The antibody described here covers one face of a small bacterial domain. That face is built from strands, the edge of a helix and a few connecting loops. It mixes greasy and aromatic patches with charged spots, so a binder has to satisfy both. The target is a DUF6129 domain-containing protein from Gammaproteobacteria, and the binder is an antibody Fv.

No laboratory test stands behind any of this: the structures and the effects on binding are all a model's predictions.

Target: MIAQEELEQVASHVTTHGLSEQVITELKSKFPGKHFTWCMEDDIHTGKPVYQAEAFSIYVVNSKEHCSVLTNDLDSASGYVLAETVVD

Starting binder, heavy then light chain: VH: EVQLVESGPGLVQPSQSLSITCTVSGFPVASYYIHWVRQSPGKGLEWLGVINEDGGTDYNAAFISRLSITKDNSKSQVFFKMNSLQPNDTAVYYCDRSTILYFLFAYWGQGTLVTVSA VL: DVLMTQSPLSLPVSLGDQASISCRSSQTVLFDEDVSFLEWYLQKPGQSPKLLIYKASTRYYGVPDRFSGSGSGTDFTLKISRVEAEDLGVYYCFQALHLPLTFGGGTKLEIK

Predicted structure:
């Protein structure tokens, strides 16, 4: 379950600080119990983001154990994929 | 571009340990999963284990007693160690990149042949 | 462990033929009653395997649309509508739901 307000906080944090290992660590600490994955946009072959900015997009996943599936339903979502815009 | 390159010893004596280094480039290893898969004439493709972005591991139970996967994010390297090799461990060993999504192996290393002398 | 059984083991074809390869899992690979964690790979001689299909039927980026996957749960099929020379090699199905992750034994697509 991801609240819309939580999504907005995650989006704001990445907008302000960019994507990096440190930002991922900070997000994991701030929102315990949620998964955070940082990848390049071209690793997302199908699906729509729940938030889109110029430098990154946010996707959400439904995760059980080791498996994750993209979803657009925040009520079933348990984690984030933060996808960095591919420049090359 | 995304690349993974395995570097291993080639020939290993029975009962010795195998160490393989997967050196990656074109992506931060801290953001991805790295899996190890081997391919042999007798057993085909076998998944051996994985190290996640945080350094957590899952191992194939058939290998868990003798397998260790570790990494060094700053060197962009993942390390595979397997103890007590026998001739039937002769195989090509691959490292593979995925994220948590569907465990897609879209990027494979070229593989390194490890021969365990009979 | 989930056993992945492919048939046939060898599939001789002429170029331009349709080809069909079967994969059966010993346990369902359907996640949350929604998505089948079933993938198809092609390995050409001297190369690493290449991802073709994931989620049973979704083509990976750059894979020609003559490749199509179908099935759900335990029974899966890969079809090639018109075989080209670059399609020859060994096809593997793979399940990514249950640890340990497991591959099928392979189906060799070759010229008859």
């Amino acid at each position: 379950m991801i609240a819309q307000e939580e999504l907005e906080q995650v989006a704001s944090h990445v907008t302000t600080h960019g994507l990096s290992e440190q930002v991922i660590t900070e997000l994991k600490s701030k929102f315990p119990g949620k998964h955070f994955t940082w990848c390049m946009e071209d690793d997302i072959h199908t699906g729509k983001p729940v938030y889109q900015a110029e430098a990154f997009s946010i996707y959400v996943v439904n995760s059980k154990e080791h498996c994750s599936v993209l979803t657009n339903d925040l009520d079933s979502a348990s984690g984030y994929v933060l996808a960095e815009t591919v420049v090359d | 571009e995304v690349q993974l390159v395995e570097s291993g010893p080639g020939l290993v004596q029975p009962s010795q340990s195998l160490s393989i280094t997967c050196t990656v480039s074109g992506f931060p290893v801290a953001s991805y999963y790295i899996h190890w898969v081997r391919q042999s004439p007798g057993k085909g493709l076998e998944w051996l284990g994985v190290i996640n972005e945080d350094g957590g591991t899952d191992y194939n139970a058939a290998f868990i007693s003798r397998l260790s996967i570790t990494k060094d994010n700053s060197k962009s390297q993942v390390f595979f160690k397997m103890n007590s090799l026998q001739p039937n461990d002769t195989a090509v060993y691959y490292c593979d990149r995925s994220t948590i999504l569907y465990f897609l192996f879209a990027y494979w290393g070229q593989g390194t042949l490890v021969t365990v002398s009979a | 462990d989930v056993l992945m059984t492919q048939s046939p083991l060898s599939l001789p074809v002429s170029l331009g033929d349709q080809a069909s390869i079967s994969c059966r899992s010993s346990q369902t690979v359907l996640f949350d009653e929604d998505v089948s964690f079933l993938e198809w790979y092609l390995q050409k001689p001297g190369q690493s395997p290449k991802l073709l299909i994931y989620k049973a039927s979704t083509r990976y980026y750059g894979v020609p649309d003559r490749f199509s996957g179908s099935g759900s749960g335990t029974d899966f099929t890969l079809k090639i509508s018109r075989v080209e020379a670059e399609d020859l090699g060994v096809y593997y199905c793979f399940q990514a739901l249950h640890l340990p992750l497991t591959f099928g034994g392979g189906t060799k697509l070759e010229i008859k």

H: and L: mark the binder's heavy and light chains, numbered sequentially along each chain as shown. In the starting model, the heavy chain covers the helix around target Glu21 and Lys28 and the strand from target His35 to Met40. The light chain sits mostly over target Lys64, Cys67 and Val69. Each mutant is built from the baseline, meaning the best design so far.

## H:T99P

Is complex formation with the target favoured or disfavoured by H:T99P, a swap in CDR-H3?

Result: Strongly disfavoured, the model predicts, so the baseline stands. H:Thr99 only grazes target Thr37 and Cys39. With proline there, the model no longer settles on a reliable placement, so the new contacts can't be read. Proline's rigid ring probably restricts the loop's shape.

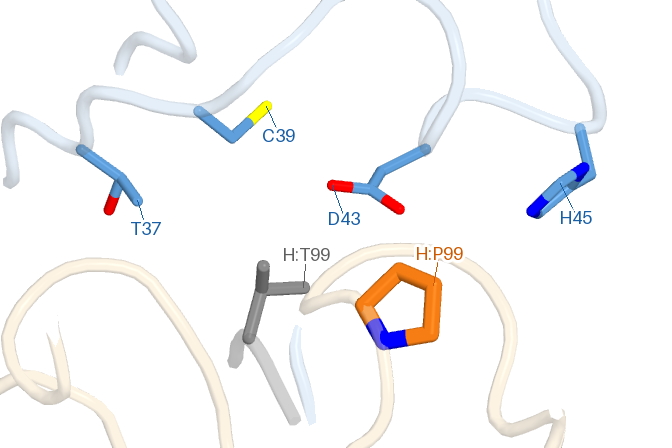
H:T99P near target Thr37, Cys39, Asp43 and His45, with the old side chain in gray, the new one in orange and target residues in blue. Dashes in these pictures mark polar contacts in a single prediction; the text goes by what most predictions agree on, which may be fewer bonds.

## H:S31G

True or false: H:S31G, in CDR-H1, would cost the binder some of its predicted binding to the target.

Result: False; predicted binding improves, and this mutant becomes the baseline. H:Ser31 packs against target Trp38, while glycine only brushes Trp38 and Thr37. The contacts therefore don't explain the gain. Glycine's small size may let the loop settle more comfortably.

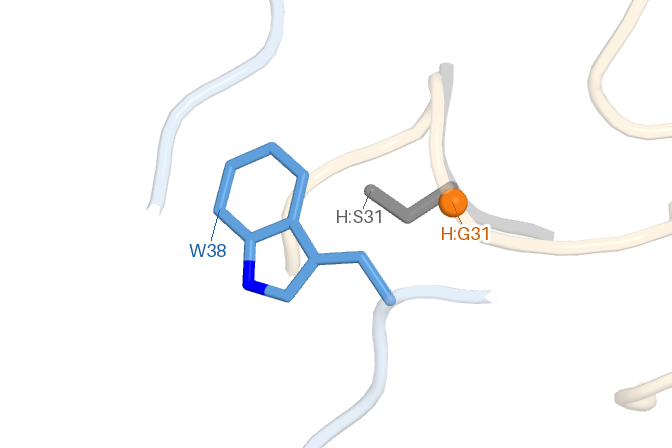
H:S31G beside target Trp38.

## H:T99L / L:L99F

Does H:T99L / L:L99F, which changes CDR-H3 and CDR-L3 together, undermine what the baseline already does well against the target?

Result: No, it is predicted to build on it, and both swaps carry forward. H:Thr99 makes only slight contact with target Cys39, whereas leucine packs against Cys39 and Asp43. L:Phe99 keeps the contact with target His66 that leucine had. Leucine's larger greasy side chain probably helps, but the two swaps can't be separated.

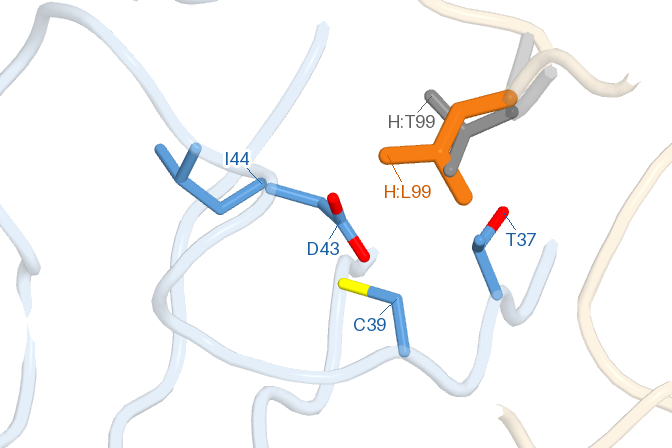
H:T99L near target Thr37, Cys39, Asp43 and Ile44.

## H:I100W / L:F99T

Does H:I100W / L:F99T, again in CDR-H3 and CDR-L3, do anything to predicted binding at all?

Result: Yes, it is predicted to weaken it greatly, and the baseline stays. H:Ile100 packs on target His66 and Ser68. Tryptophan turns to His35, Thr37, Val61 and Val81 and hydrogen-bonds to Thr37. Meanwhile L:Thr99 barely reaches His66, and H:Pro28 loses Met40. Tryptophan may simply be too big here, though the light-chain swap could share the blame.

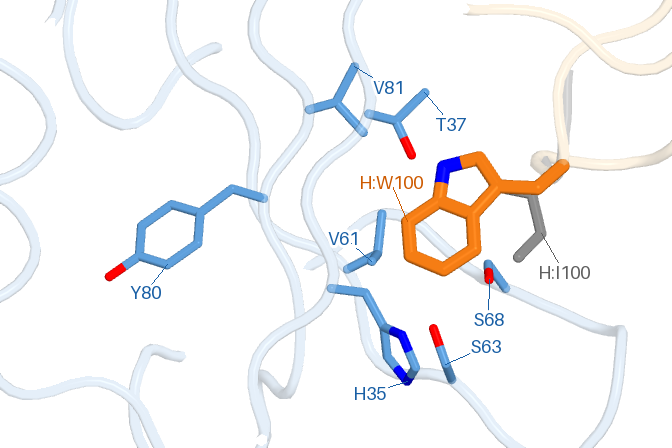
H:I100W near target His35, Thr37, Val61, Ser63, Ser68, Tyr80 and Val81.

## H:F103G / H:Y107V

Is the H:F103G / H:Y107V variant, with both swaps in CDR-H3, predicted to bind the target more strongly?

Result: No, it appears to bind more weakly, so neither swap is kept. H:Phe103 packs on target His66, and glycine has no side chain to replace it. H:Tyr107 has only a faint contact with target Asp43, which valine loses. The salt bridge from H:Asp54 to target Lys28 disappears too. Losing an aromatic ring at 103 is a likely cause, but not an isolated one.

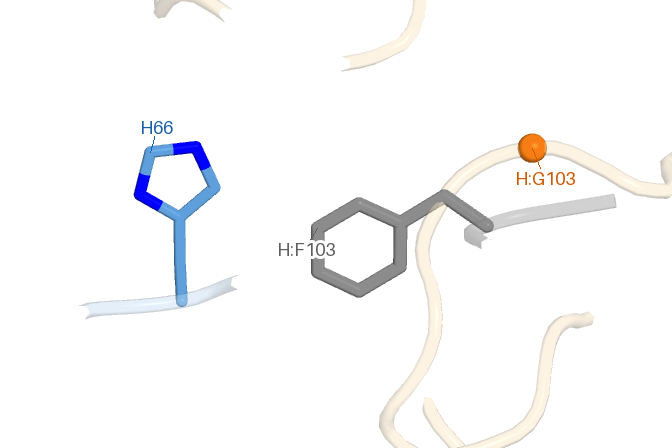
H:F103G beside target His66.

## H:E53N / H:D54Y

Is the binder predicted to do better or worse against the target after H:E53N / H:D54Y, a pair of neighbours in CDR-H2?

Result: Better, by prediction, and the pair joins the baseline. H:Glu53 lightly touches target Lys28, Phe36 and Thr37; asparagine hydrogen-bonds to His35 and to the backbone of Phe36. H:Asp54 gives up its salt bridge with Lys28, but tyrosine packs on Lys28 and His35 and also bonds to the Phe36 backbone. Broader contact probably outweighs the lost charge pair.

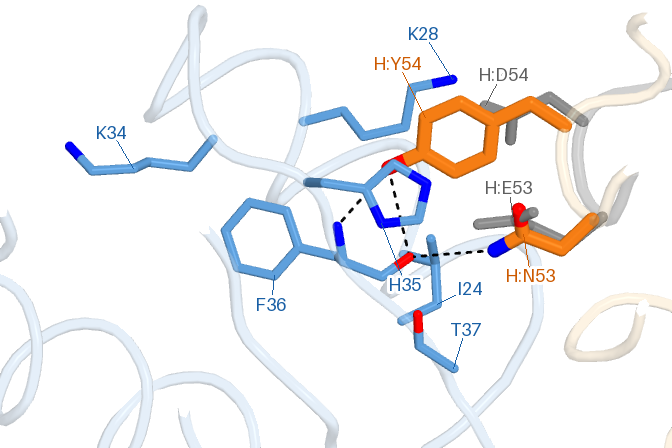
H:E53N / H:D54Y near target Ile24, Lys28, Lys34, His35, Phe36 and Thr37.

## H:Y54E / L:Y54W

Is complex formation with the target favoured or disfavoured by H:Y54E / L:Y54W, which pairs CDR-H2 with a light-chain framework position?

Result: Strongly disfavoured, according to the model; the baseline is unchanged. H:Glu54 forms a salt bridge with target Lys28 but loses His35 and the bond to the Phe36 backbone. H:Asn53 loses its own bond to that backbone. L:Trp54 packs on target His45 and Thr46, which tyrosine only grazes. Charge alone probably can't replace the tyrosine ring at H:54, though two swaps were made.

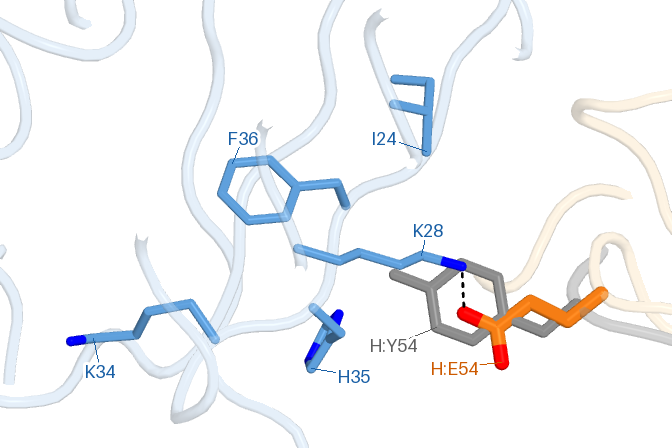
H:Y54E near target Ile24, Lys28, Lys34, His35 and Phe36.

## H:L101V / L:S36Y

True or false: H:L101V / L:S36Y, in CDR-H3 and CDR-L1, would cost the binder some of its predicted binding to the target.

Result: False; the model predicts a gain, and both swaps enter the baseline. H:Val101 still packs on target Ser68, Val69 and Leu70, just as leucine did. Nearby, H:Tyr102 gains a backbone-to-backbone hydrogen bond with Ser68. Neither serine nor tyrosine at L:36 steadily touches the target. A smaller greasy side chain seems sufficient at H:101, but the source of the gain is unresolved.

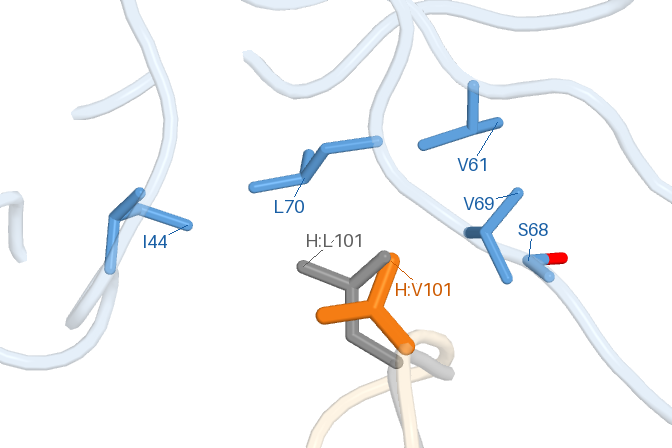
H:L101V near target Ile44, Val61, Ser68, Val69 and Leu70.

## H:I100G / L:Y60L

Does H:I100G / L:Y60L, in CDR-H3 and CDR-L2, undermine what the baseline already does well against the target?

Result: Yes, the prediction is a large loss, and the baseline stays put. H:Ile100 now packs on target His35 and Ser68, and glycine merely brushes Ser68. L:Leu60 keeps tyrosine's contact with His45. The missing greasy side chain at H:100 is the likelier problem, although the mutant doesn't prove it.

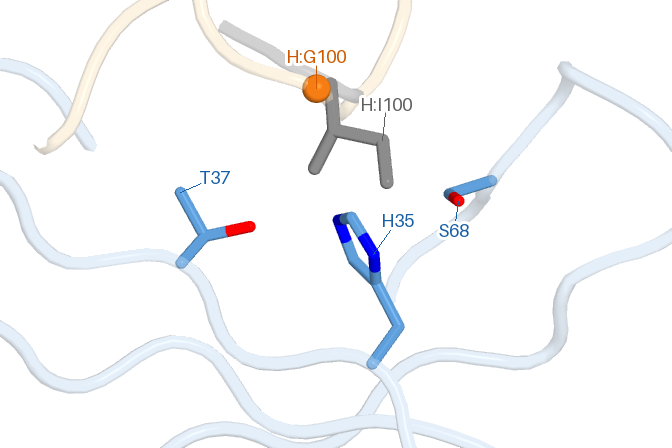
H:I100G near target His35, Thr37 and Ser68.

## H:P28F / L:Y54L

Does H:P28F / L:Y54L, in CDR-H1 and the light-chain framework, do anything to predicted binding at all?

Result: Yes, it is predicted to weaken it, so the baseline holds. H:Phe28 keeps proline's contacts with target Trp38 and Met40 and adds Cys39. Elsewhere, H:Asn53 gains a hydrogen bond to Thr37, while H:Asn73 loses its packing on Glu21. L:Leu54 drops a faint touch on His45. These small changes don't clearly explain the decline; phenylalanine's bulk may disturb the fit.

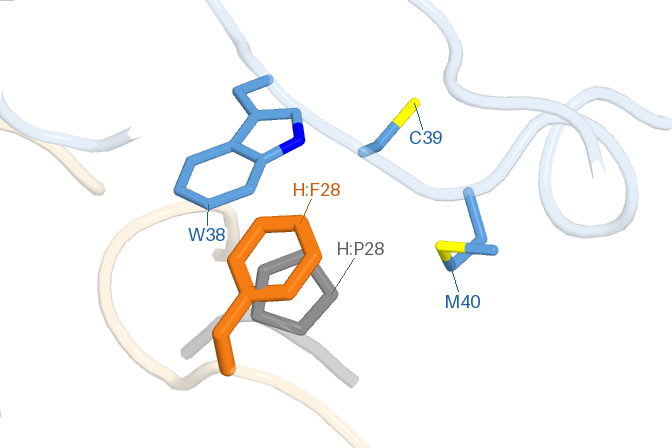
H:P28F near target Trp38, Cys39 and Met40.

## H:Y32R

Is the H:Y32R variant, a single swap in CDR-H1, predicted to bind the target more strongly?

Result: No, it appears to bind far more weakly, and tyrosine remains in the baseline. H:Tyr32 packs on target Cys39 and Asp43 and hydrogen-bonds to Asp43 and the Met40 backbone. Arginine keeps Cys39 and bonds to the Trp38 backbone instead, but loses Asp43 despite its opposite charge. Tyrosine's mix of aromatic ring and polar hydroxyl probably suits this spot better.

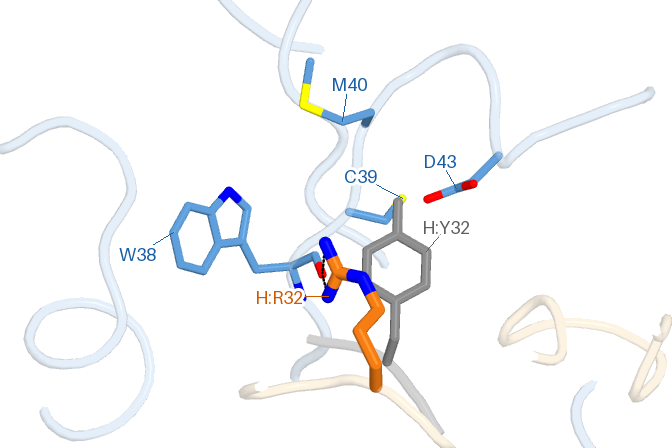
H:Y32R near target Trp38, Cys39, Met40 and Asp43.

## H:I100S / L:F37M

Is the binder predicted to do better or worse against the target after H:I100S / L:F37M, in CDR-H3 and CDR-L1?

Result: Worse, by prediction, and neither swap is adopted. H:Ser100 hydrogen-bonds to target Thr37 but gives up isoleucine's packing on His35 and Ser68. L:Met37 retains phenylalanine's contacts with Cys67 and Val69, while L:Val35 loses Val69. Small, polar serine probably fills this position poorly, with the usual doubt about a paired change.

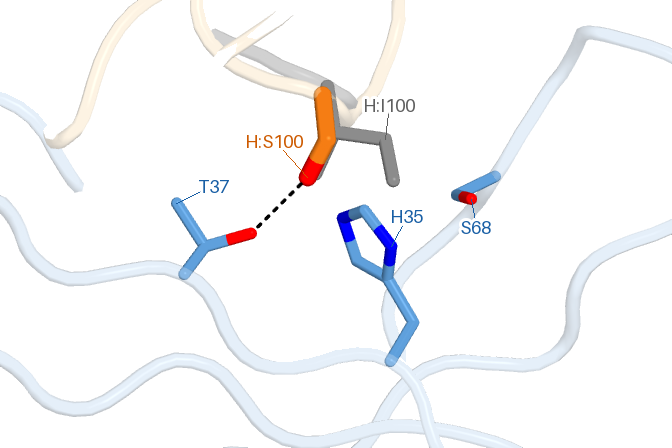
H:I100S near target His35, Thr37 and Ser68.

## H:P28T / H:L104F

Is complex formation with the target favoured or disfavoured by H:P28T / H:L104F, in CDR-H1 and CDR-H3?

Result: Strongly disfavoured in the model, leaving the baseline as it was. H:Thr28 still packs on target Trp38 but loses Met40. H:Phe104 packs on His45, which leucine only grazes. Threonine's more polar side chain may suit the greasy patch less well, but the contacts don't account for so large a drop.

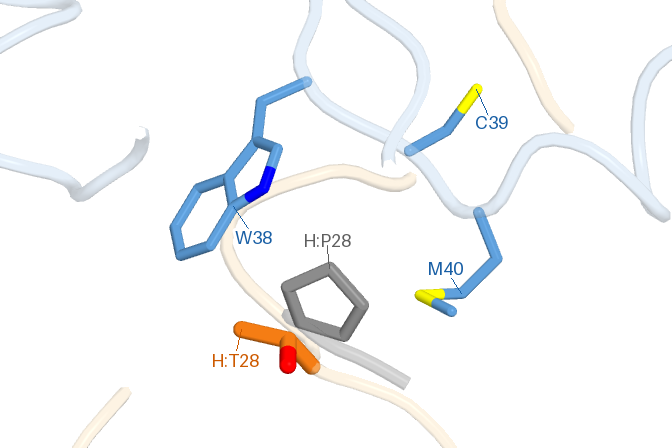
H:P28T near target Trp38, Cys39 and Met40.

## L:F31Y / L:Y60N

True or false: L:F31Y / L:Y60N, in CDR-L1 and CDR-L2, would cost the binder some of its predicted binding to the target.

Result: True, a large loss is predicted, and the baseline survives. L:Tyr31 keeps phenylalanine's packing on target Lys64, Cys67 and Val69 and adds a bond to the Lys64 backbone. L:Asn60, however, loses tyrosine's contact with His45, and L:Asp32 loses its bond to Asn62. The missing ring at L:60 is a plausible cause, not a proven one.

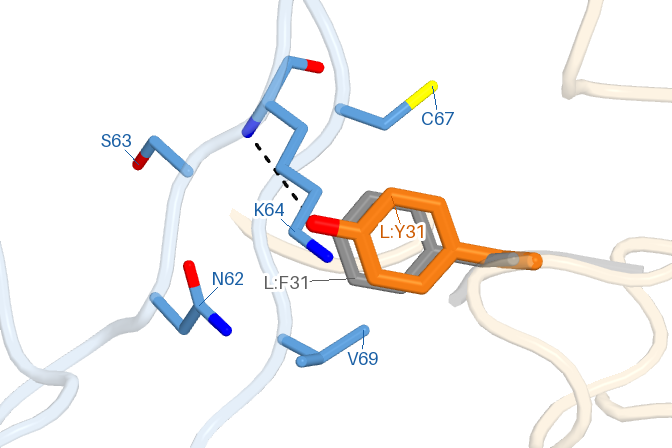
L:F31Y near target Asn62, Ser63, Lys64, Cys67 and Val69.

## H:D58L

Does H:D58L, a lone swap in CDR-H2, undermine what the baseline already does well against the target?

Result: Yes, badly, by prediction; aspartate stays. H:Asp58 only skims target His66, and leucine has no steady contact. So slight a change at the interface doesn't explain so large a loss. Aspartate's negative charge may matter in a way the contacts don't show.

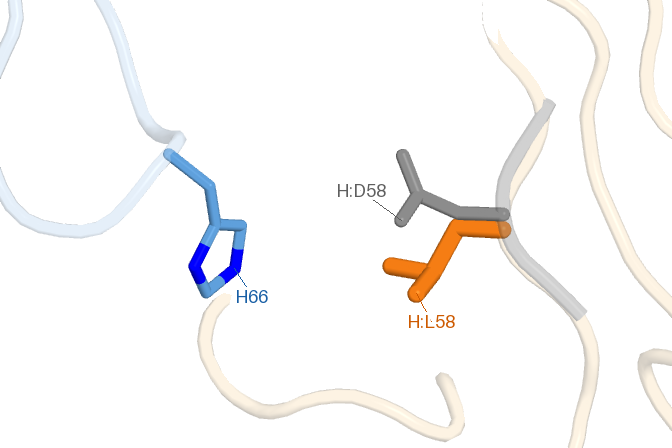
H:D58L beside target His66.

## H:D58N / L:F31L

Does H:D58N / L:F31L, in CDR-H2 and CDR-L1, do anything to predicted binding at all?

Result: Yes, it is predicted to weaken it greatly, and the baseline is retained. H:Asn58 loses the faint touch on target His66. L:Leu31 only grazes Lys64, Cys67 and Val69, where phenylalanine packs firmly. H:Tyr102 also loses its bonds to Ser68 and the Leu70 backbone. Losing the aromatic ring at L:31 probably hurts, but H:58 changes too.

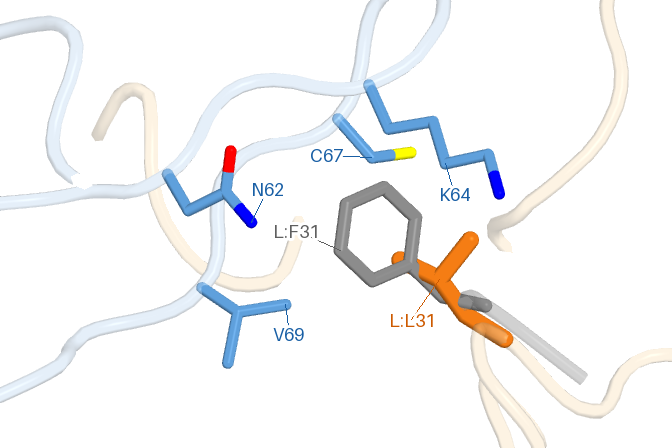
L:F31L near target Asn62, Lys64, Cys67 and Val69.

## H:L99Q / L:F99G

Is the H:L99Q / L:F99G variant, in CDR-H3 and CDR-L3, predicted to bind the target more strongly?

Result: No, it appears to bind far more weakly, and the baseline keeps both residues. H:Leu99 packs on target Cys39 and Asp43, and L:Phe99 on His66. With both replaced, the model can't place the new residues reliably. Losing two greasy side chains at once is the likely reason, with no way to divide the blame.

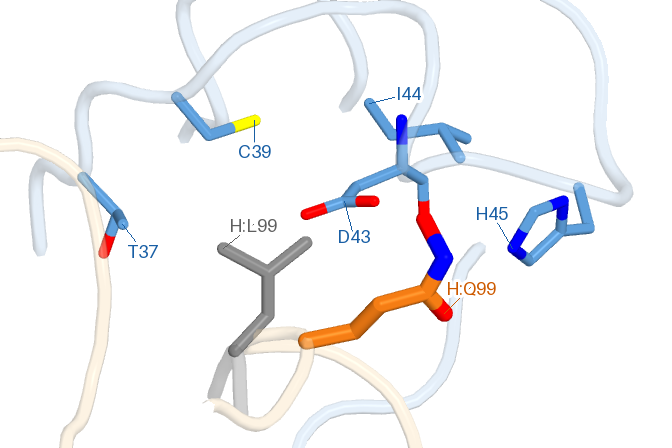
H:L99Q near target Thr37, Cys39, Asp43, Ile44 and His45.

## The overall best

The best design is the last baseline, carrying H:S31G, H:E53N, H:D54Y, H:T99L, H:L101V, L:S36Y and L:L99F. The model predicts far stronger binding for it than for the starting antibody.

Final binder, heavy then light chain: VH: EVQLVESGPGLVQPSQSLSITCTVSGFPVAGYYIHWVRQSPGKGLEWLGVINNYGGTDYNAAFISRLSITKDNSKSQVFFKMNSLQPNDTAVYYCDRSLIVYFLFAYWGQGTLVTVSA VL: DVLMTQSPLSLPVSLGDQASISCRSSQTVLFDEDVYFLEWYLQKPGQSPKLLIYKASTRYYGVPDRFSGSGSGTDFTLKISRVEAEDLGVYYCFQALHFPLTFGGGTKLEIK

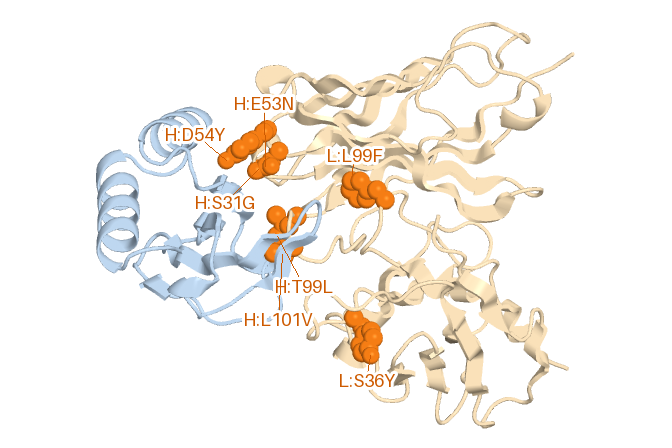
The whole final complex, with the target in pale blue, the binder in pale orange and the side chains that differ from the start as orange spheres.

## What this target wants from a binder

The predictions favor a greasy, well-filled centre. H:99 does best with leucine against target Cys39 and Asp43; proline fares badly, as does glutamine in a paired swap. H:100 favors isoleucine: tryptophan, glycine and serine all accompany losses, each alongside another change. Valine serves well at H:101.

Around that centre, aromatic residues matter. H:Tyr32 has the clearest support, from a single swap. Tyrosine at H:54 looks better than an acidic residue, even one that pairs with target Lys28. Phenylalanine at H:103, L:31 and L:99, and tyrosine at L:60, are sensible to keep, though the evidence comes from paired swaps.

Charge and polarity help at the edges. In the final model, H:Arg97 pairs with target Asp43, L:Asp32 pairs with Lys64, and H:Asn53 bonds to the Phe36 backbone. Keep H:Asp58 too, although its contacts don't explain why.

In CDR-H1, glycine is favored at H:31, and proline looks safest at H:28. Above all, avoid trading a filled, greasy contact for a lone hydrogen bond or charge pair, and don't assume that an added contact means stronger predicted binding.